# Designing a minibinder against an archaeal DUF5615 domain

How does a small protein grip a surface crowded with positive charge? The site on this archaeal DUF5615 domain-containing protein is rich in arginine and lysine, whose charged tips sit on long, partly oily stems, and it includes an exposed β-strand. Every structure and outcome here is computed by a prediction model, not measured in a lab.

The target: MHFKLDENIPLRLERFLKTMNYSVSTVFSENISGINDTDLLSLCTKEDFILVTLDKDFVNLSSVQAHAGIIILRLRSQGIRAVIDAFERIVEKIPLQRAKNHVVIVEEHSIKIRR

The starting binder, 85 residues long: NPYEVSAEELAELKALYLEAKAKKEDEYEYIFIAGGSVYDGLTEYFNFLANLREKSKAGELSAEELKDFREWFDDFKEFLKDELQ

A model of the two together, with the target as the first chain:
Amino acid sequence: MHFKLDENIPLRLERFLKTMNYSVSTVFSENISGINDTDLLSLCTKEDFILVTLDKDFVNLSSVQAHAGIIILRLRSQGIRAVIDAFERIVEKIPLQRAKNHVVIVEEHSIKIRR
Amino acid sequence: NPYEVSAEELAELKALYLEAKAKKEDEYEYIFIAGGSVYDGLTEYFNFLANLREKSKAGELSAEELKDFREWFDDFKEFLKDELQ
Repeated sequence: MHFKLDENIPLRLERFLKTMNYSVSTVFSENISGINDTDLLSLCTKEDFILVTLDKDFVNLSSVQAHAGIIILRLRSQGIRAVIDAFERIVEKIPLQRAKNHVVIVEEHSIKIRR
Repeated sequence: NPYEVSAEELAELKALYLEAKAKKEDEYEYIFIAGGSVYDGLTEYFNFLANLREKSKAGELSAEELKDFREWFDDFKEFLKDELQ
């Protein structure tokens, strides 16, 4: 299971996930960072990658386009501490395997898993 | 006390929460998180919040804890309003 981190995800989350023995990578430089949402999701789906993003527009896109899993971080504070704390809560409370082929929305007060 | 959460404010938050949950319940499984714990039910979640408010009234929270609770409360309320849009 591999996680693809969108361009806006702090690089420290990649390190945290690697420390937890997850397979993870980031989008490539500005050529990848300029990729539109549809093409990014298609790439992740083709490679069987779970996309990790700050962009809630992927919730609507996931309703009309196939995906291999999407984790959306909807945090009011998007600093590195808030992001790491959010992932620690997920890891403690649910297996990240539940993100496979699902939409997971991570918030300060809840985790939502789309049925 | 400018940071104290009133009973009326907690009732408003609960009403917003119930409305947001009802709107989204068929689409999403919700896992609630407060104080490092997962709450499986509405009753337990709001009992925790009510207990935190009672500690505030009793003077059992530090100034920093009061501020943290107010900020958390305001953030959660704004989140719920966004869910209802």

The binder's first strand pairs with the target through backbone hydrogen bonds: Glu27 with target Arg115, Glu29 with Ile113, Ile31 with Ile111 and Ile33 with His109. Its third helix lies alongside. Each design below mutates the parent sequence, meaning the best so far.

## The paired strand and its neighbours

Is binding impaired by Y30D/W72T? Yes, it is predicted to be. In the parent, the strand's Tyr30 rests on target Lys112, while Trp72 in the third helix stacks against and hydrogen-bonds to target His109. The variant has no reliable pose. Both replacements are small and polar, so lost aromatic surface is a plausible cause.

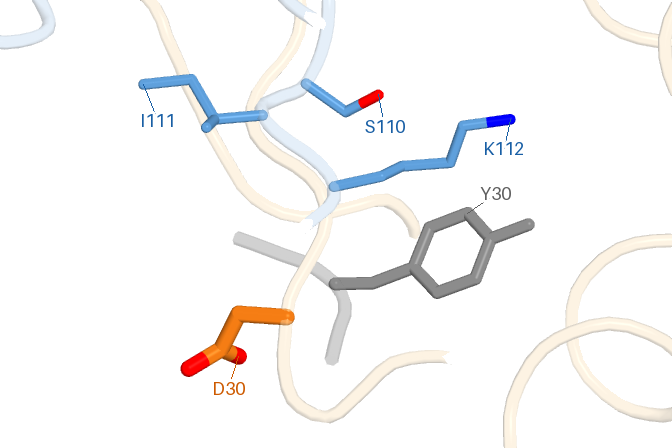
Y30D laid onto the parent's pose near Ser110, Ile111 and Lys112, with the old side chain gray, the new one orange and target residues blue. Throughout, dashed lines are the polar contacts of just the one model drawn; the description keeps to bonds found in a majority of the models.

If E25Q/E29P were made, would binding suffer? Yes, the model expects so, and cannot place the variant confidently. Glu25, in the first helix, only grazes target Arg115, but Glu29 forms a salt bridge with target Arg98 besides its backbone bond. Proline has neither a charge nor an amide hydrogen, making it the likelier culprit, though untested alone.

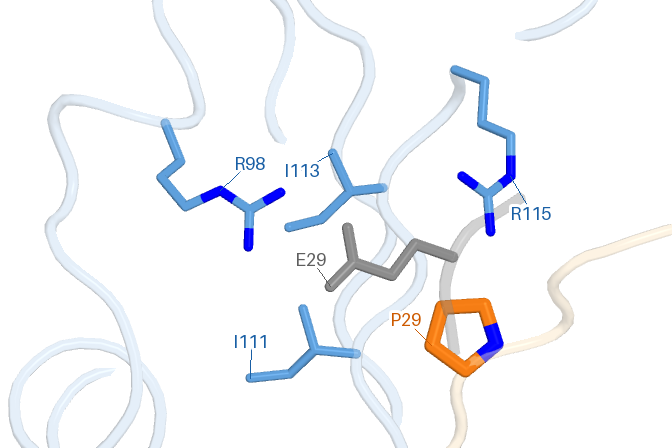
E29P laid onto the parent's pose near target Arg98, Ile111, Ile113 and Arg115.

How does I31L/V38I alter recognition of the target? Predicted recognition worsens, and the pose becomes uncertain. Ile31 pairs with target Ile111, and Val38, on the second strand, touches target Lys93. Leucine favors strands less than isoleucine does, and extra bulk at 38 may crowd the lysine; either could matter.

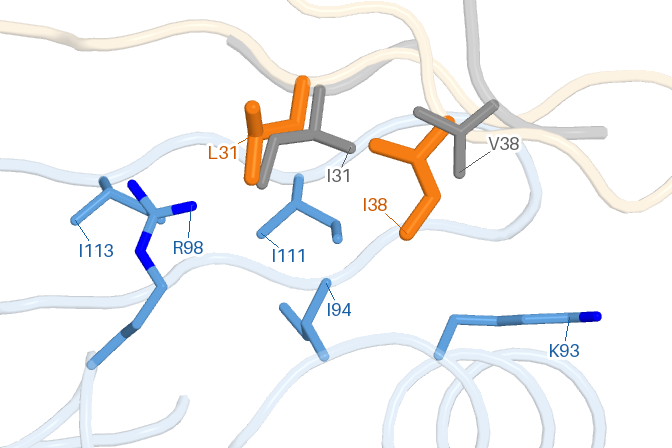
I31L and V38I near target Lys93, Ile94, Ile111 and Ile113.

Does Y28G/Y30L leave binding intact? No, modelled binding is impaired, with no dependable pose. Tyr28 lies across target Ile105, Lys112 and Arg114, and Tyr30 shares that lysine. Flat rings suit such long side chains, and this design removes both while adding a flexible glycine to the strand.

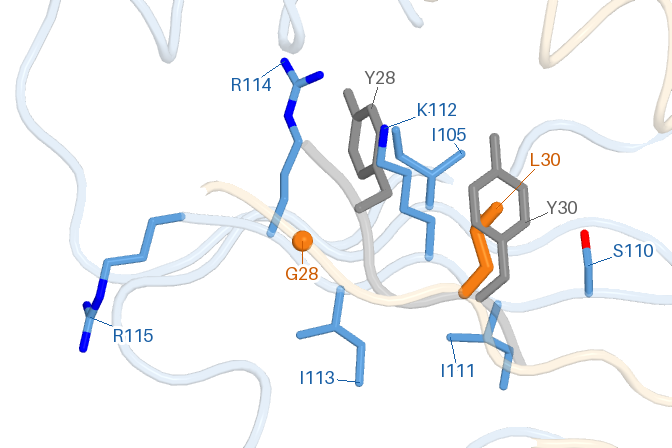
Y28G and Y30L near target Ile105, Lys112 and Arg114.

## Around target His109 and the strand's ends

Following F69Y/W72Y, how does the binder compare with the parent sequence? It is predicted to bind comparably. Position 69, in the third helix, makes no steady target contact either way. Tyr72 still leans on target His109 without tryptophan's hydrogen bond, and Glu83 loses its salt bridge to target Arg74. A ring at 72 seems sufficient, and the parent stays.

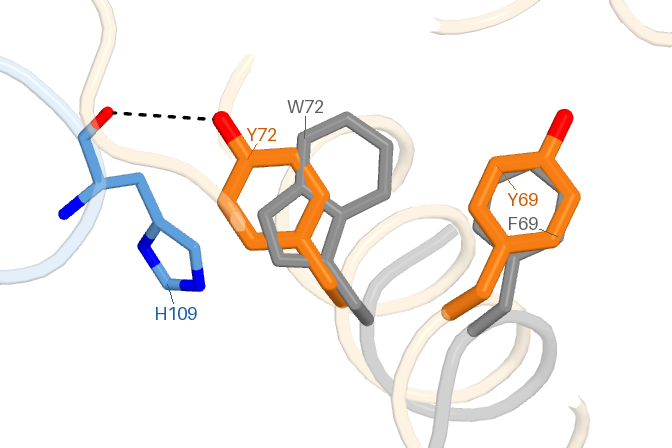
W72Y and F69Y near target His109, with the old binder laid onto the new pose.

Is binding impaired by I33V? No, it is preserved in the prediction. Valine keeps the backbone bond to target His109 and the contacts with Arg89 and Ile111, and also touches Ser110. Another branched, strand-friendly residue evidently fits, but with no clear gain it is not adopted.

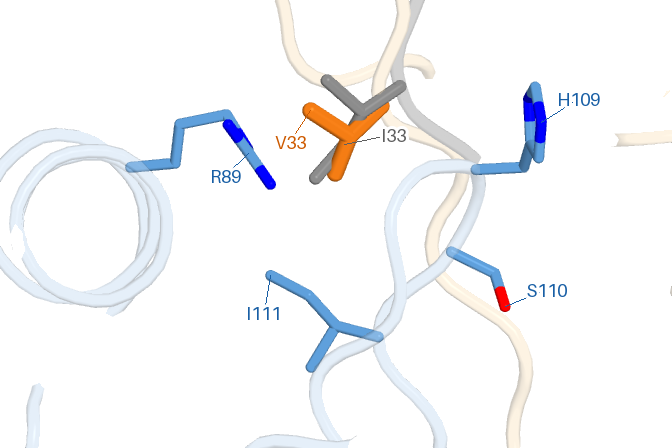
I33V near target Arg89, His109, Ser110 and Ile111.

If Y28L/I33R were made, would binding suffer? Yes, it is expected to, and no convincing pose emerges. Leucine removes the ring covering target Lys112 and Arg114, while arginine brings positive charge where Ile33 met target Arg89 and Ile111. Lost packing and repulsion are both plausible.

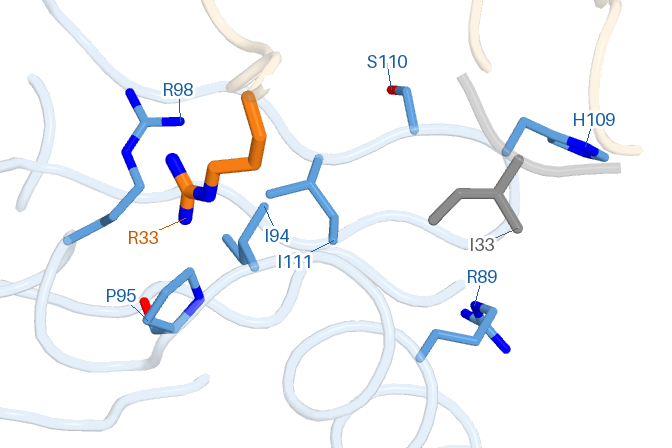
I33R laid onto the parent's pose near target Arg89, Arg98, His109 and Ile111.

How does E27Q alter recognition? Computed recognition worsens, leaving the pose unresolved. Glu27, where the first helix meets the strand, lies against target Arg114 and bonds to the backbone of Arg115. Glutamine has nearly the same shape, so the negative charge probably matters, even without a modelled salt bridge.

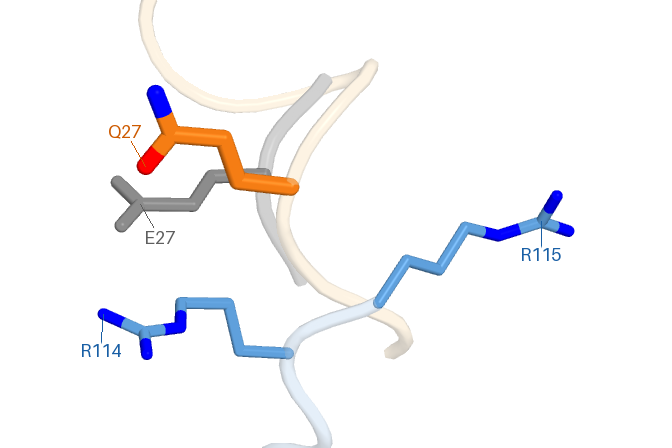
E27Q near target Arg114 and Arg115.

## The flanking helices

Does E25V/F76N leave binding intact? No, predicted binding is impaired and the placement is unreliable. Valine removes an acid near target Arg115, and asparagine replaces a third-helix ring that presses on target His109. Both also favor helices less than the originals, so the cause is ambiguous.

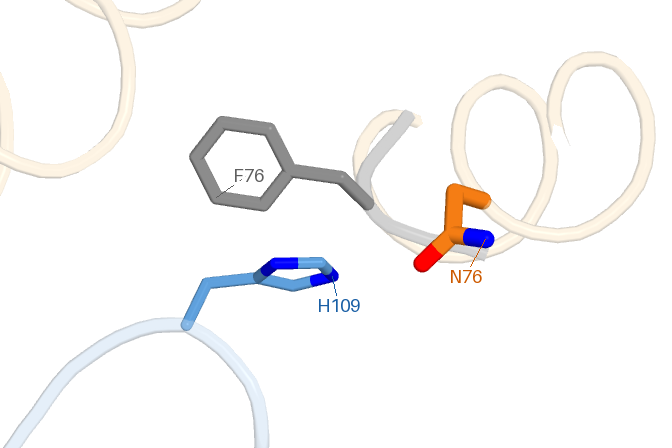
F76N laid onto the parent's pose near target His109.

Following E27I, how does the binder compare with the parent? It is predicted to bind worse, again without a trustworthy pose. Isoleucine could offer an oily surface to the stem of target Arg114, but no charge. Since glutamine also fared worse, an acid seems preferred here.

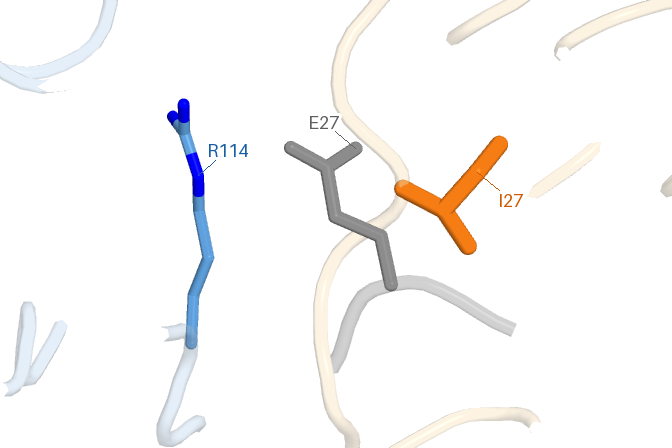
E27I near target Arg114.

Is binding impaired by D75G? No, it is roughly preserved in the prediction, although the pose is too uncertain to lean on. Asp75, in the third helix, forms a salt bridge with target Arg76, which glycine cannot do. That bridge may be dispensable, but the parent is retained.

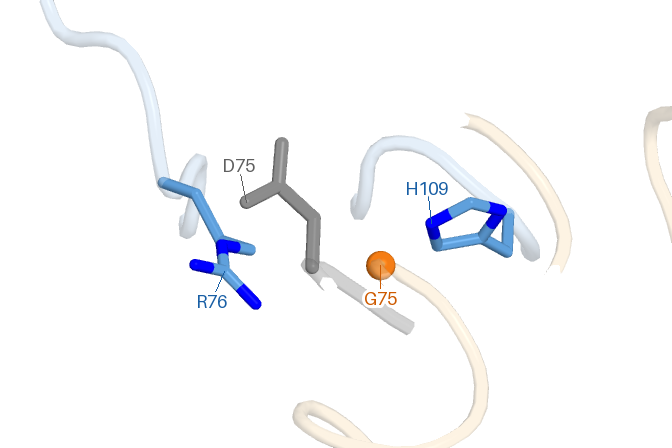
D75G near target Arg76 and His109.

If K24R were made, would binding suffer? No, modelled binding would actually improve. Neither residue at this first-helix position steadily touches the target. Elsewhere, Ile31 gains contact with target Ile113, and Ile33 trades target Arg89 for Ile90 and His109, while Gly36 loses a backbone hydrogen bond to target Lys93. The contacts do not show why arginine helps, but K24R enters the parent sequence.

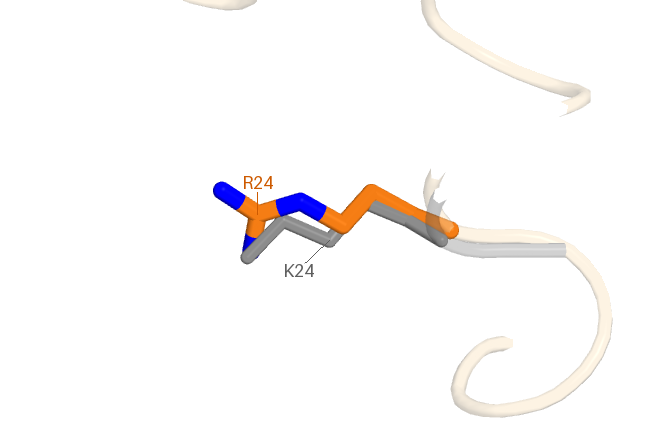
K24R, with no target residue close enough to be drawn.

How does F79H/E83N alter recognition? Predicted recognition worsens, and the model settles on no pose. In the third helix, Phe79 rests on target Arg76 and Glu107, while Glu83 forms salt bridges with target Arg74 and Lys112. Asparagine escapes the like charge of nearby Glu107 but cannot make those bridges, and histidine is more polar than phenylalanine. Either change could be costly.

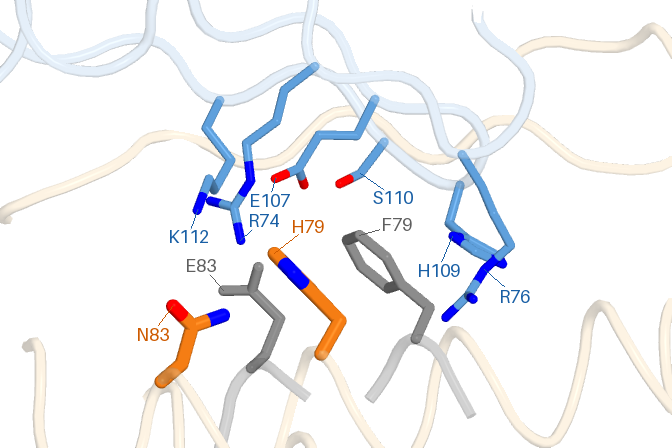
F79H and E83N near target Arg74, Arg76, Glu107 and Lys112.

## The amino terminus and the interface margins

Does Y3N leave binding intact? No, computed binding is impaired, and the pose is in doubt. Tyr3 sits in a loop with no steady target contact, so the interface offers no explanation.

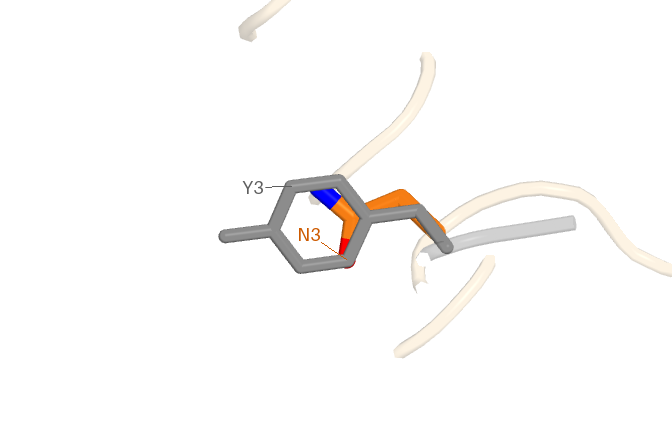
Y3N, with no target residue close enough to be drawn.

Following E25I/F79H, how does the binder compare with the parent? It is predicted to bind far worse, with no credible pose. Glu25 now makes a backbone hydrogen bond to target Arg115, and isoleucine removes its charge, while histidine again replaces the ring on target Arg76 and Glu107. Both designs carrying F79H fall behind, which casts suspicion on it without isolating it.

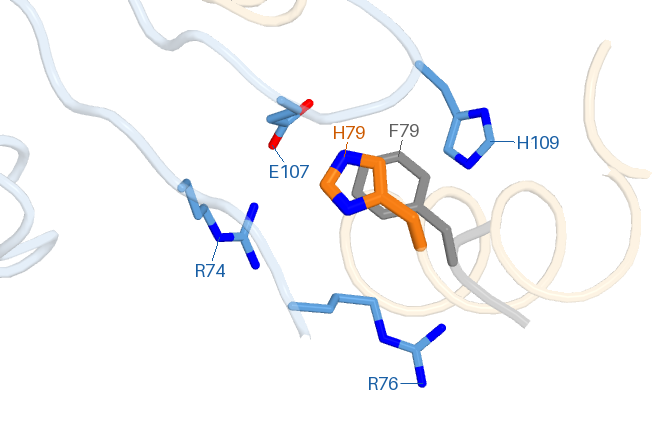
F79H laid onto the parent's pose near target Arg74, Arg76, Glu107 and His109.

Is binding impaired by Y3N/V38S? Not at all; the model predicts it to be greatly enhanced. Asn3 makes no steady target contact, and Ser38 touches target Lys93 as valine did. Phe32 gains contact with target Ser110, while Tyr28 leaves target Ile105 and Ile31 leaves Ile94 and Ile113. Because Y3N alone hurt this same parent, the gain appears to need V38S, by itself or in combination. A small polar side chain may suit the lysine better, though the contacts do not establish that. Both mutations join the parent sequence.

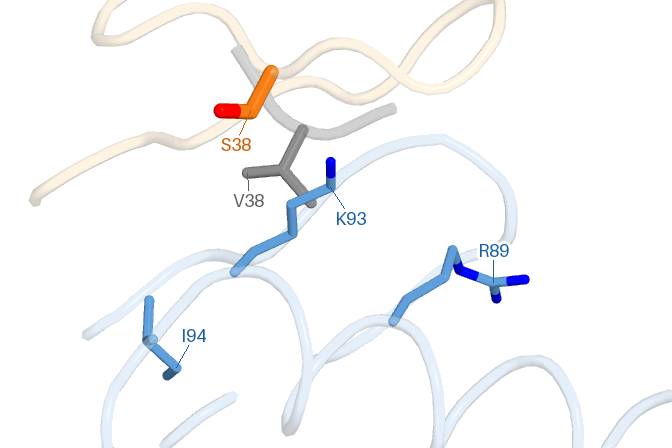
V38S near target Arg89, Lys93 and Ile94.

If E29N/I33V were made, would binding suffer? Yes, severely in the prediction, and the pose is no longer clear. Asparagine cannot form Glu29's salt bridge with target Arg98, and valine shortens Ile33, which now rests on target Lys93. I33V was tolerated earlier, pointing toward E29N, although that was in a different parent.

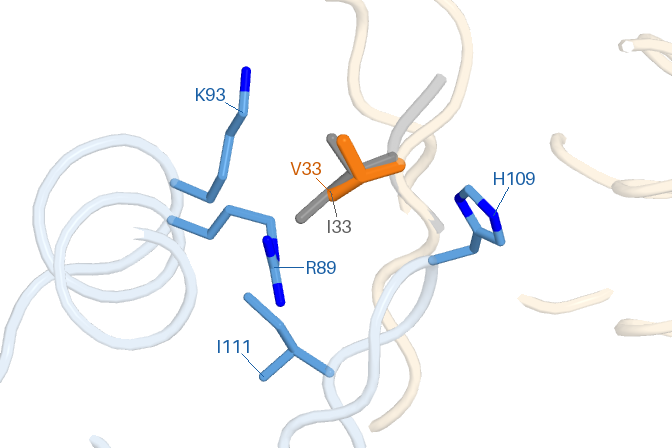
I33V near target Arg89, Lys93, His109 and Ile111.

## What this target wants

The best design carries Y3N/K24R/V38S. It is predicted to bind far better than the starting binder, with a confidently modelled interface.

Its sequence: NPNEVSAEELAELKALYLEAKAKREDEYEYIFIAGGSSYDGLTEYFNFLANLREKSKAGELSAEELKDFREWFDDFKEFLKDELQ

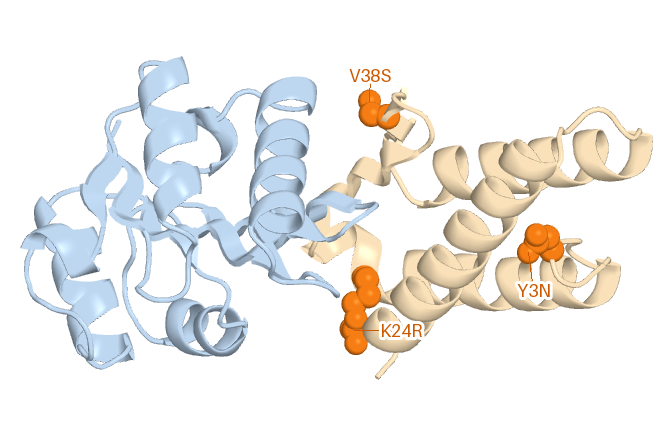
The final complex, with the target pale blue, the binder pale orange and side chains that differ from the start as orange spheres.

The predictions favor a binder strand paired with the target from His109 to Arg115. They favor acids at binder positions 27 and 29, beside target Arg114 and Arg98, aromatic rings at 28 and 30 over target Lys112 and Arg114, and branched hydrophobic residues at 31 and 33. The third helix adds a ring at 72 against target His109, with tryptophan or tyrosine serving, and Glu83 against target Lys112. Keeping Glu25, Phe76 and Phe79 looks prudent, though none was tested alone, while Asp75 may be negotiable. Serine at 38, alongside Asn3, and arginine at 24 are favored for less obvious reasons.

The predictions argue against neutralizing the acids at 27 and 29, stripping away the rings, or putting proline, glycine or positive charge into the paired strand, although much of that evidence comes from paired mutations.